The target is an HTH merR-type domain-containing protein.

Target sequence: MKTGQVMQQFGIKRDTLRFYTEQELLQPQLIDGNYYWNEEEINNLENILGLRQLGLSVKAIIRIKELHNTKCGSLEQLKENKQVILDEIADREKQILLLQEQKENLENLLQQIEEKLQNL

Starting minibinder sequence: MNPLLFILLYEYFGFSEEDAKALAKEILEKMDLDEETREILRKVIASPSSEFERIVQEARRVLRKYQ

Predicted structure:
Amino acid sequence: MKTGQVMQQFGIKRDTLRFYTEQELLQPQLIDGNYYWNEEEINNLENILGLRQLGLSVKAIIRIKELHNTKCGSLEQLKENKQVILDEIADREKQILLLQEQKENLENLLQQIEEKLQNL
Amino acid sequence: MNPLLFILLYEYFGFSEEDAKALAKEILEKMDLDEETREILRKVIASPSSEFERIVQEARRVLRKYQ
């Protein structure tokens, strides 16, 4: 498949596929100035998208894939992945708190606007 | 979570095939799933290690239907 077909099939922007390739998460074959995606690289893309769907950041996916390539089947792989997941959970907890604060700020602003409108 | 994502990804986290089979059993007992997903999980439980790659490819095909 050419890059344009991959973009269409998976609903992915060109910049996203380029970023994954630059991070060495994907290695499409370069032939005559065009990137081609074989079944193995499509499977790799699907695995990355699956990891994203689980809620993992690109930073975490890079680390998880690195551990898989260098320490596959080891107790060390499990232990290091545990720490990766713990760090990701902590980051999501911080994001939830930030988004909740932003929502509350907007709700308070709305209340002040509504009170002003009522006093016209 | 879609249980078929775990069937694709368990090795990335350091889980074994035996861990995948154990989880598939738990999911089948506890979750209300469509029959296509249930059939794949049954294959995970019942099949020898030599068939796991084929089962993973079947899970990919099912997941692609939801894209």
């Amino acid at each position: 498949m050419k890059t344009g077909q991959v973009m269409q099939q998976f609903g992915i922007k060109r910049d996203t596929l380029r970023f994954y390739t630059e991070q060495e998460l994907l290695q499409p074959q370069l032939i005559d100035g065009n990137y081609y995606w074989n079944e193995e690289e499509i499977n790799n893309l699907e695995n990355i998208l699956g990891l994203r769907q689980l809620g993992l950041s690109v930073k975490a996916i890079i680390r998880i894939k690195e551990l898989h390539n260098t320490k596959c089947g080891s107790l060390e792989q499990l232990k290091e992945n545990k720490q990766v997941i713990l760090d990701e959970i902590a980051d999501r907890e911080k994001q939830i708190l930030l988004l909740q604060e932003q929502k509350e700020n907007l709700e308070n602003l709305l209340q002040q606007i509504e009170e002003k409108l009522q006093n016209l | 979570m879609n249980p078929l994502l775990f069937i694709l990804l368990y090795e990335y986290f350091g889980f074994s095939e035996e861990d995948a089979k154990a989880l598939a059993k738990e999911i089948l007992e506890k979750m209300d799933l469509d029959e296509e997903t249930r059939e794949i999980l049954r294959k995970v439980i019942a099949s020898p290690s030599s068939e796991f790659e084929r089962i993973v490819q079947e899970a990919r095909r099912v997941l692609r239907k939801y894209q």

All structures here are predicted, and the binding outcomes are computed from them rather than measured.

Problem: Is the binder replacement L8Y harmful or helpful?

Solution: Harmful, the prediction suggests. L8, in the binder's first helix, only grazes target N47. Tyrosine may be too bulky here, but the candidate has no reliable bound model to confirm this. The starting design remains the parent sequence, on which candidates are built until one improves on it.

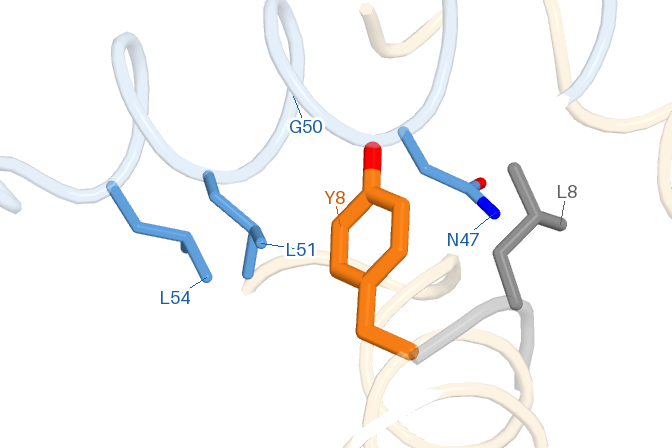
L8Y is shown near target N47, G50, L51 and L54, with the old side chain gray, the new one orange and target residues blue. The close-ups each come from a single predicted structure, whose polar contacts are dashed; only those that persist from model to model count as bonds in the text.

Problem: Which direction does predicted binding move with L9E?

Solution: Downward. In the parent sequence, L9 of helix 1 rests against target N47, G50 and L51. The glutamate's placement is uncertain, but burying a charge against this largely nonpolar patch would probably be costly.

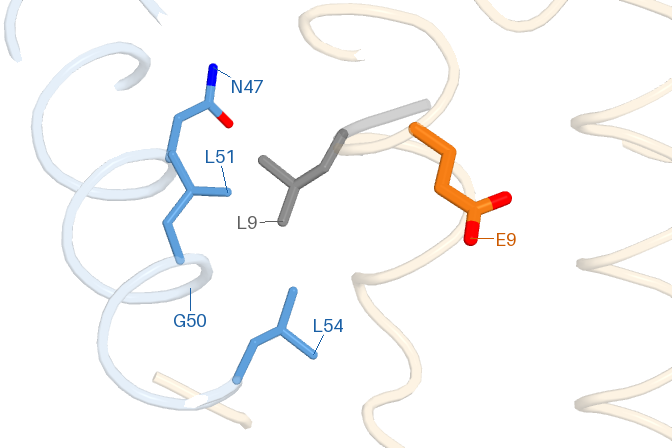
L9E is shown with target N47, G50, L51 and L54.

Problem: Is G14H a neutral change as far as binding goes?

Solution: No, it is predicted to be strongly detrimental. G14 lies in a binder loop, just within reach of target Q77, L78 and N81. Glycine permits tight turns and close approaches that histidine may not, although no dependable pose is available to test that idea.

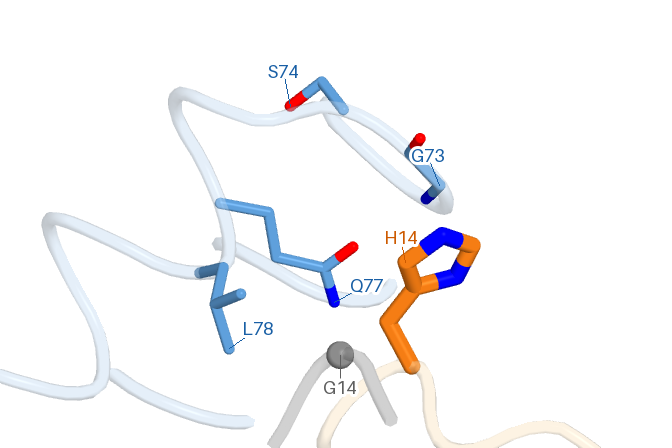
G14H appears beside target G73, S74, Q77 and L78.

Problem: Is Q57V harmful or helpful?

Solution: Harmful, according to the model. Q57, on binder helix 4, brushes target E39 and N43. Valine cannot hydrogen-bond through its side chain and is less at home in a helix. Either could matter, but the faint original contacts and the candidate's uncertain pose leave the cause open.

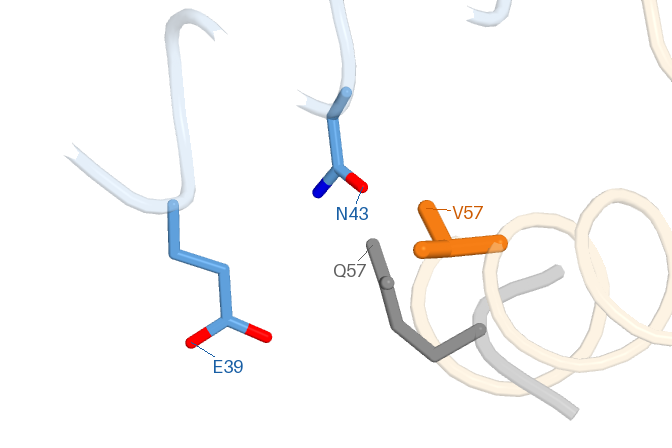
Q57V is shown with target E39 and N43.

Problem: Which direction does modelled binding move with L9E/E11K?

Solution: Downward. These helix 1 replacements remove the leucine lying against target N47, G50 and L51 and reverse the charge of E11, whose backbone hydrogen-bonds to target Q77. No trustworthy complex emerges. Since L9E is unfavorable alone, the result says little about E11K.

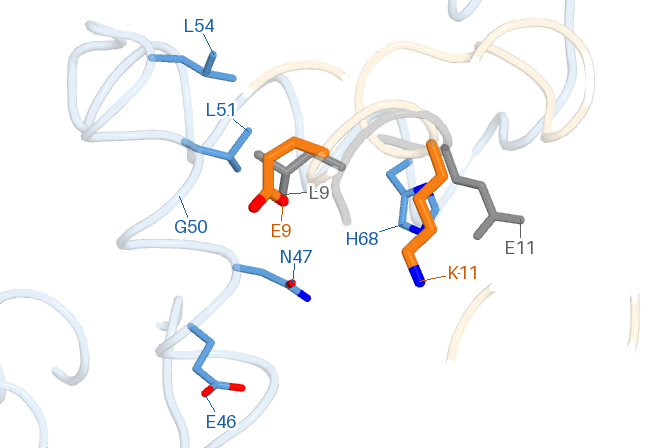
L9E/E11K appears with target E46, N47, G50, L51, L54 and H68.

Problem: Is F13H neutral for binding?

Solution: No, the computed loss is large. F13, on binder helix 1, nestles among target L51, L54, L56 and I64 and makes a backbone hydrogen bond to target N81. The candidate cannot be placed with confidence, but a smaller, more polar ring plausibly suits this hydrophobic cluster poorly.

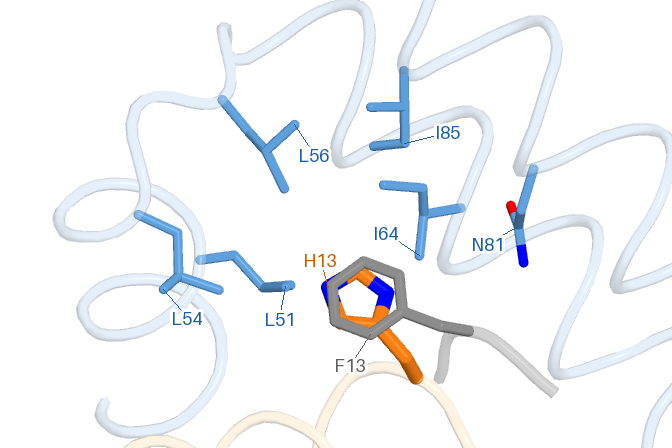
F13H is laid onto the parent sequence's pose, beside target L51, L54, L56, I64, N81 and I85.

Problem: Does Y12Q harm or help?

Solution: It harms predicted binding. Y12, also on helix 1, hydrogen-bonds to target N47 and lies against N47, I64, K65 and H68, while its backbone bonds to target Q77 and N81. Glutamine keeps a polar tip but gives up the ring, so lost packing is a likely cause, though the new pose is unresolved.

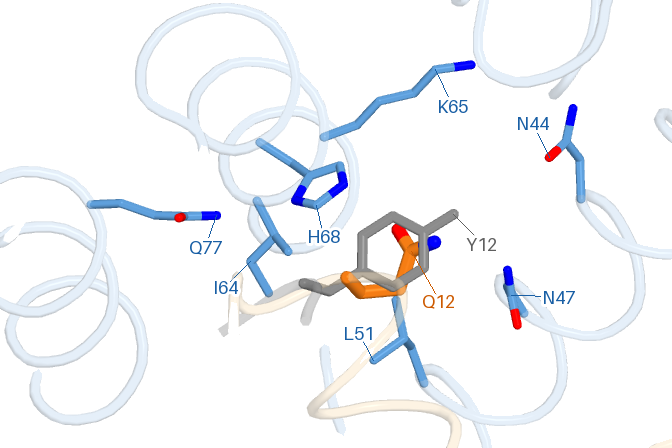
Y12Q is shown among target N44, N47, L51, I64, K65, H68 and Q77.

Problem: Which way does predicted binding move with Y12W?

Solution: Upward. Tryptophan retains the packing against target N47, I64, K65 and H68 and also reaches N44, I48 and L51. The backbone bond to target Q77 survives, while the hydrogen bonds to N47 and N81 go. Together with Y12Q, this suggests that filling the pocket with a broad ring matters more than a polar tip.

Nearby, binder N2 gains a hydrogen bond to target Q53 and binder L8 settles onto target N47 and G50, while binder M1, L5 and L9 lose some packing. This candidate becomes the parent sequence.

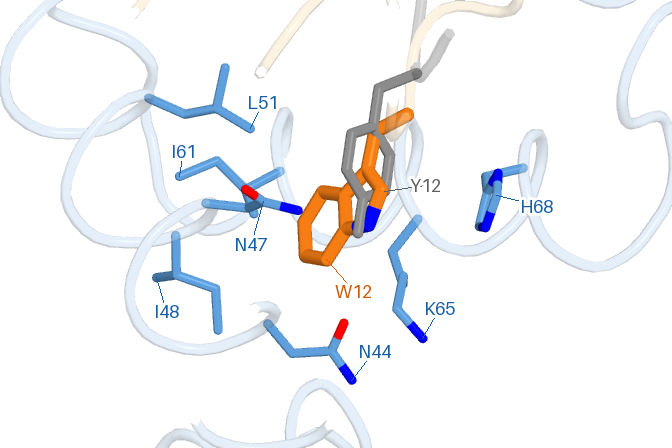
Y12W is shown among target N44, N47, I48, L51, I61, K65 and H68.

Problem: Is L8I/R61Y a neutral change as far as binding goes?

Solution: No, it is predicted to be beneficial. I8 covers target N47, G50 and L51, just as leucine does. On helix 4, R61 has no lasting target partner, whereas Y61 hydrogen-bonds to target E39. Binder L4 also meets target E46, and binder F13 gains a backbone bond to target N81. The tyrosine's bond is an appealing explanation, but neither replacement is tested alone. Both join the parent sequence.

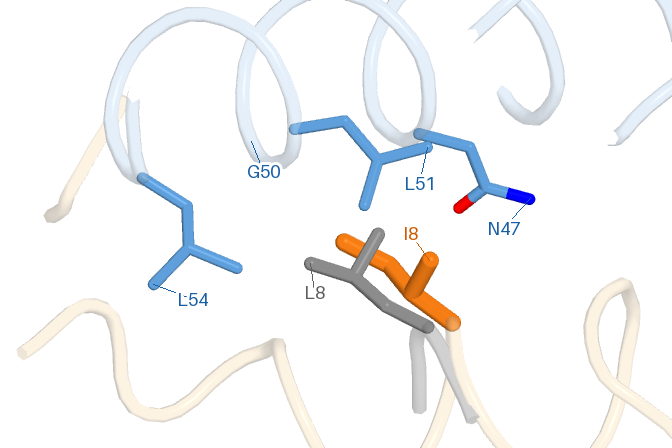
L8I is shown with target N47, G50, L51 and L54.

Problem: Is I8H harmful or helpful?

Solution: Very harmful, by prediction. Histidine stays against target N47 and G50 and even hydrogen-bonds to N47, but loses isoleucine's contact with target L51. Binder L4 and R60 stop packing against target E46, as does binder Q57 against target E39, although binder F13 adds packing. Position 8 seems to prefer an aliphatic side chain to a ring bearing polar groups, which also fits L8Y.

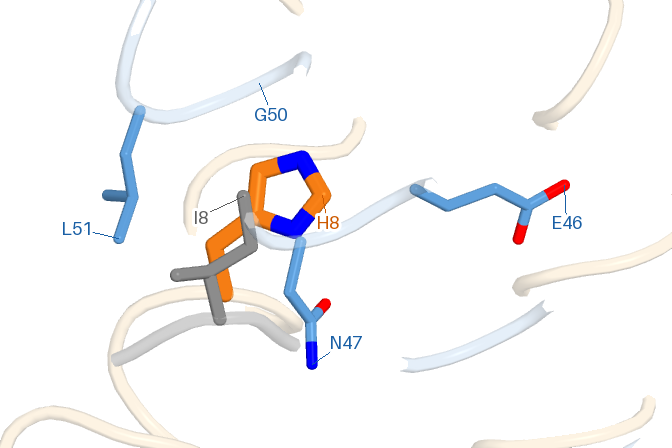
I8H appears beside target E46, N47, G50 and L51.

Problem: Which direction does computed binding move with Q67H?

Solution: Nowhere; it stays about flat. Q67, the binder's last residue, leans on target E46 and hydrogen-bonds to its backbone. Histidine meets target F10 instead, apparently an even trade. The parent sequence keeps Q67.

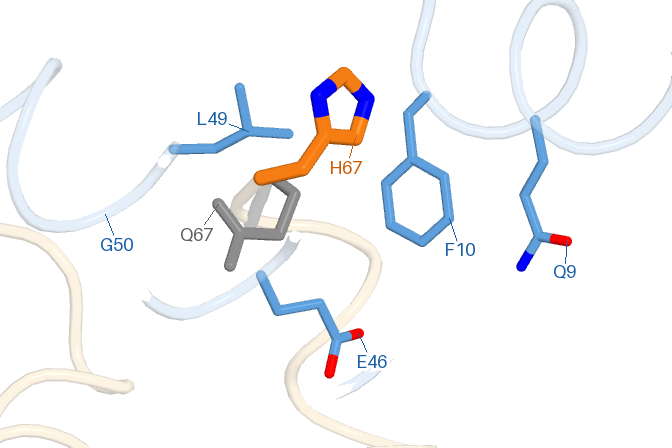
Q67H is shown with target Q9, F10, E46, L49 and G50.

Problem: Is R60Y neutral for binding?

Solution: No, it is expected to be severely detrimental. From helix 4, R60 forms a salt bridge with target E46, hydrogen-bonds to target N47 and the backbone of N43, and lies along N43 and E46. Tyrosine lacks arginine's charge and flexible reach, so it probably cannot sustain this network. The model finds no convincing bound arrangement.

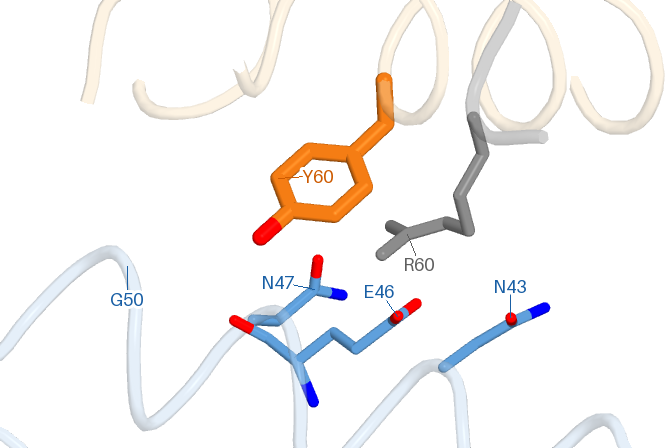
R60Y appears with target N43, E46, N47 and G50.

Problem: Is F15Y harmful or helpful?

Solution: Neither, as far as the prediction shows. Either ring at this binder loop position rests on target L78, so the added hydroxyl seems merely tolerated. Binder R60 picks up a further hydrogen bond to target N43 without evident benefit, and the parent sequence keeps F15.

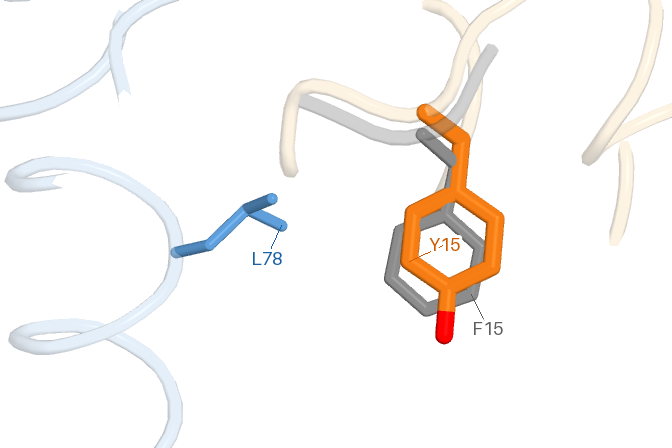
F15Y is shown beside target L78.

Problem: Which direction does modelled binding move with I8P/F15I?

Solution: Downward. Where I8 covers target N47, G50 and L51, proline only skims N47, and it may also distort helix 1. I15 scarcely reaches target L78, the partner of F15. Binder M1 and L5 gain packing, but binder L4 loses it, and N2 and E11 lose hydrogen bonds. Either replacement could be responsible, and neither is kept.

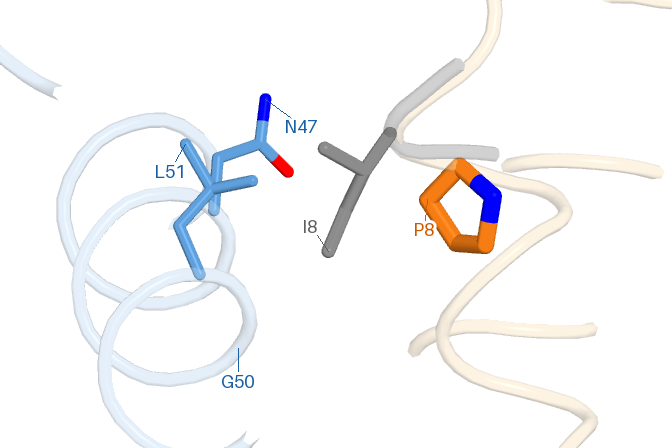
I8P is shown with target N47, G50 and L51.

Problem: Is R60A a neutral change as far as binding goes?

Solution: No, predicted binding falls sharply. Alanine is too short to reproduce arginine's links to target N43, E46 and N47, and the candidate has no reliable pose. With both a small residue and a large aromatic faring badly, the likely cause is the loss of arginine's charge and hydrogen bonding.

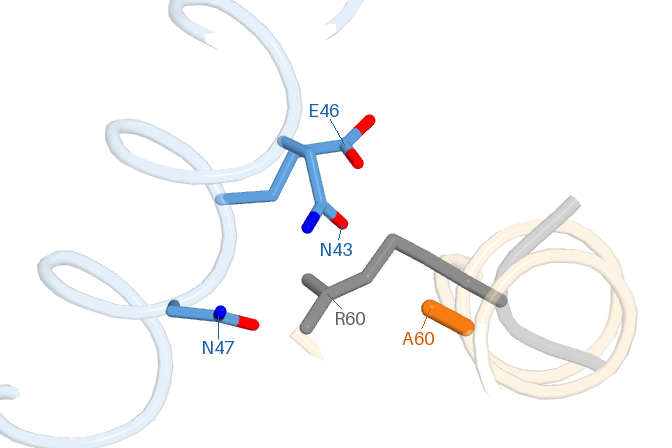
R60A appears with target N43, E46 and N47.

Problem: Is Q67L harmful or helpful?

Solution: Helpful, the model suggests. Leucine gives up glutamine's hydrogen bond to the backbone of target E46, but stays against that residue and adds target L49. Neighboring binder Y66 gains a backbone hydrogen bond to target Q53. Nonpolar contact with L49, which neither glutamine nor histidine makes, may explain the gain. Q67L enters the parent sequence.

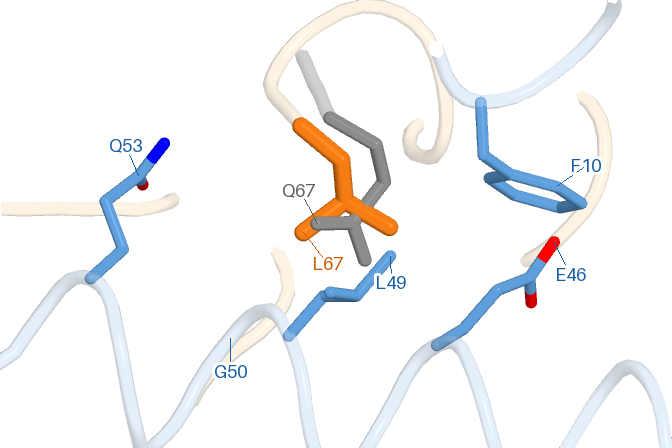
Q67L is shown with target F10, E46, L49, G50 and Q53.

Problem: Which way does predicted binding move with L5I/E11D?

Solution: It stays roughly level. On helix 1, L5 hardly reaches target L54, whereas I5 sits against G50, Q53 and L54. E11 hydrogen-bonds to target N47 and, through its backbone, to H68. The shorter D11 instead touches and hydrogen-bonds to H68, with a backbone bond to target Q77.

Binder M1 and F6 gain contact with target L54, but binder N2 loses its bond to target Q53, and binder I8 trades target N47 and G50 for E46. Gains and losses appear to cancel, and the parent sequence is unchanged.

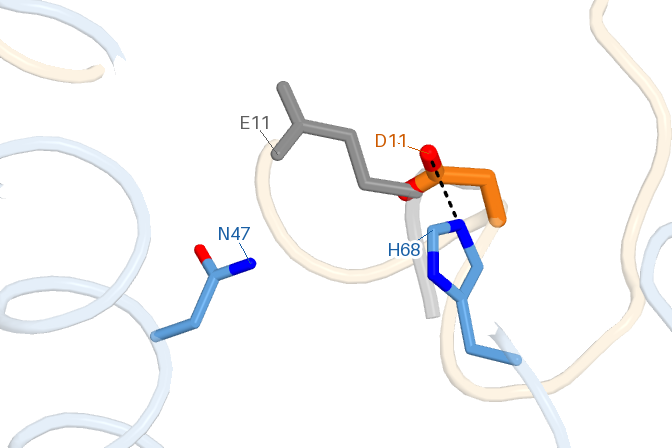
E11D is shown with target N47 and H68.

The best design overall carries L8I/Y12W/R61Y/Q67L. Its interface is modelled with confidence, and it is predicted to bind far better than the starting design.

Final sequence: MNPLLFIILYEWFGFSEEDAKALAKEILEKMDLDEETREILRKVIASPSSEFERIVQEARYVLRKYL

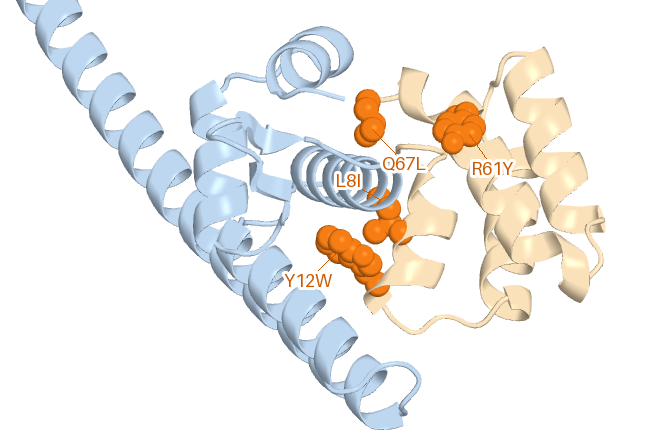
The whole final complex is shown with the target pale blue, the binder pale orange and the side chains that differ from the start as orange spheres.

The predictions favor a binder that combines hydrophobic packing from helix 1 with a polar network from helix 4. On helix 1, they favor tryptophan at position 12 to fill the pocket around target I48, L51, I64 and H68, phenylalanine at 13 against target L51 and I64, and isoleucine or leucine at 8 over target G50 and L51. The following loop does best with glycine at 14, of the residues tried, and accepts phenylalanine or tyrosine at 15 beside target L78.

On helix 4, they strongly favor arginine at 60 to engage target N43, E46 and N47. Around it, binder Q57 hydrogen-bonds to target N43, R64 pairs with target E46, and Y61 bonds to target E39, though the separate value of those last two is untested. At position 67, they favor a leucine that reaches target L49.

The predictions argue against a negative charge at binder position 9, histidine at 8, 13 or 14, tyrosine at 8, glutamine at 12, valine at 57, the pair I8P/F15I, and giving up R60. At the hydrophobic sites, they favor a close nonpolar fit over an extra hydrogen bond.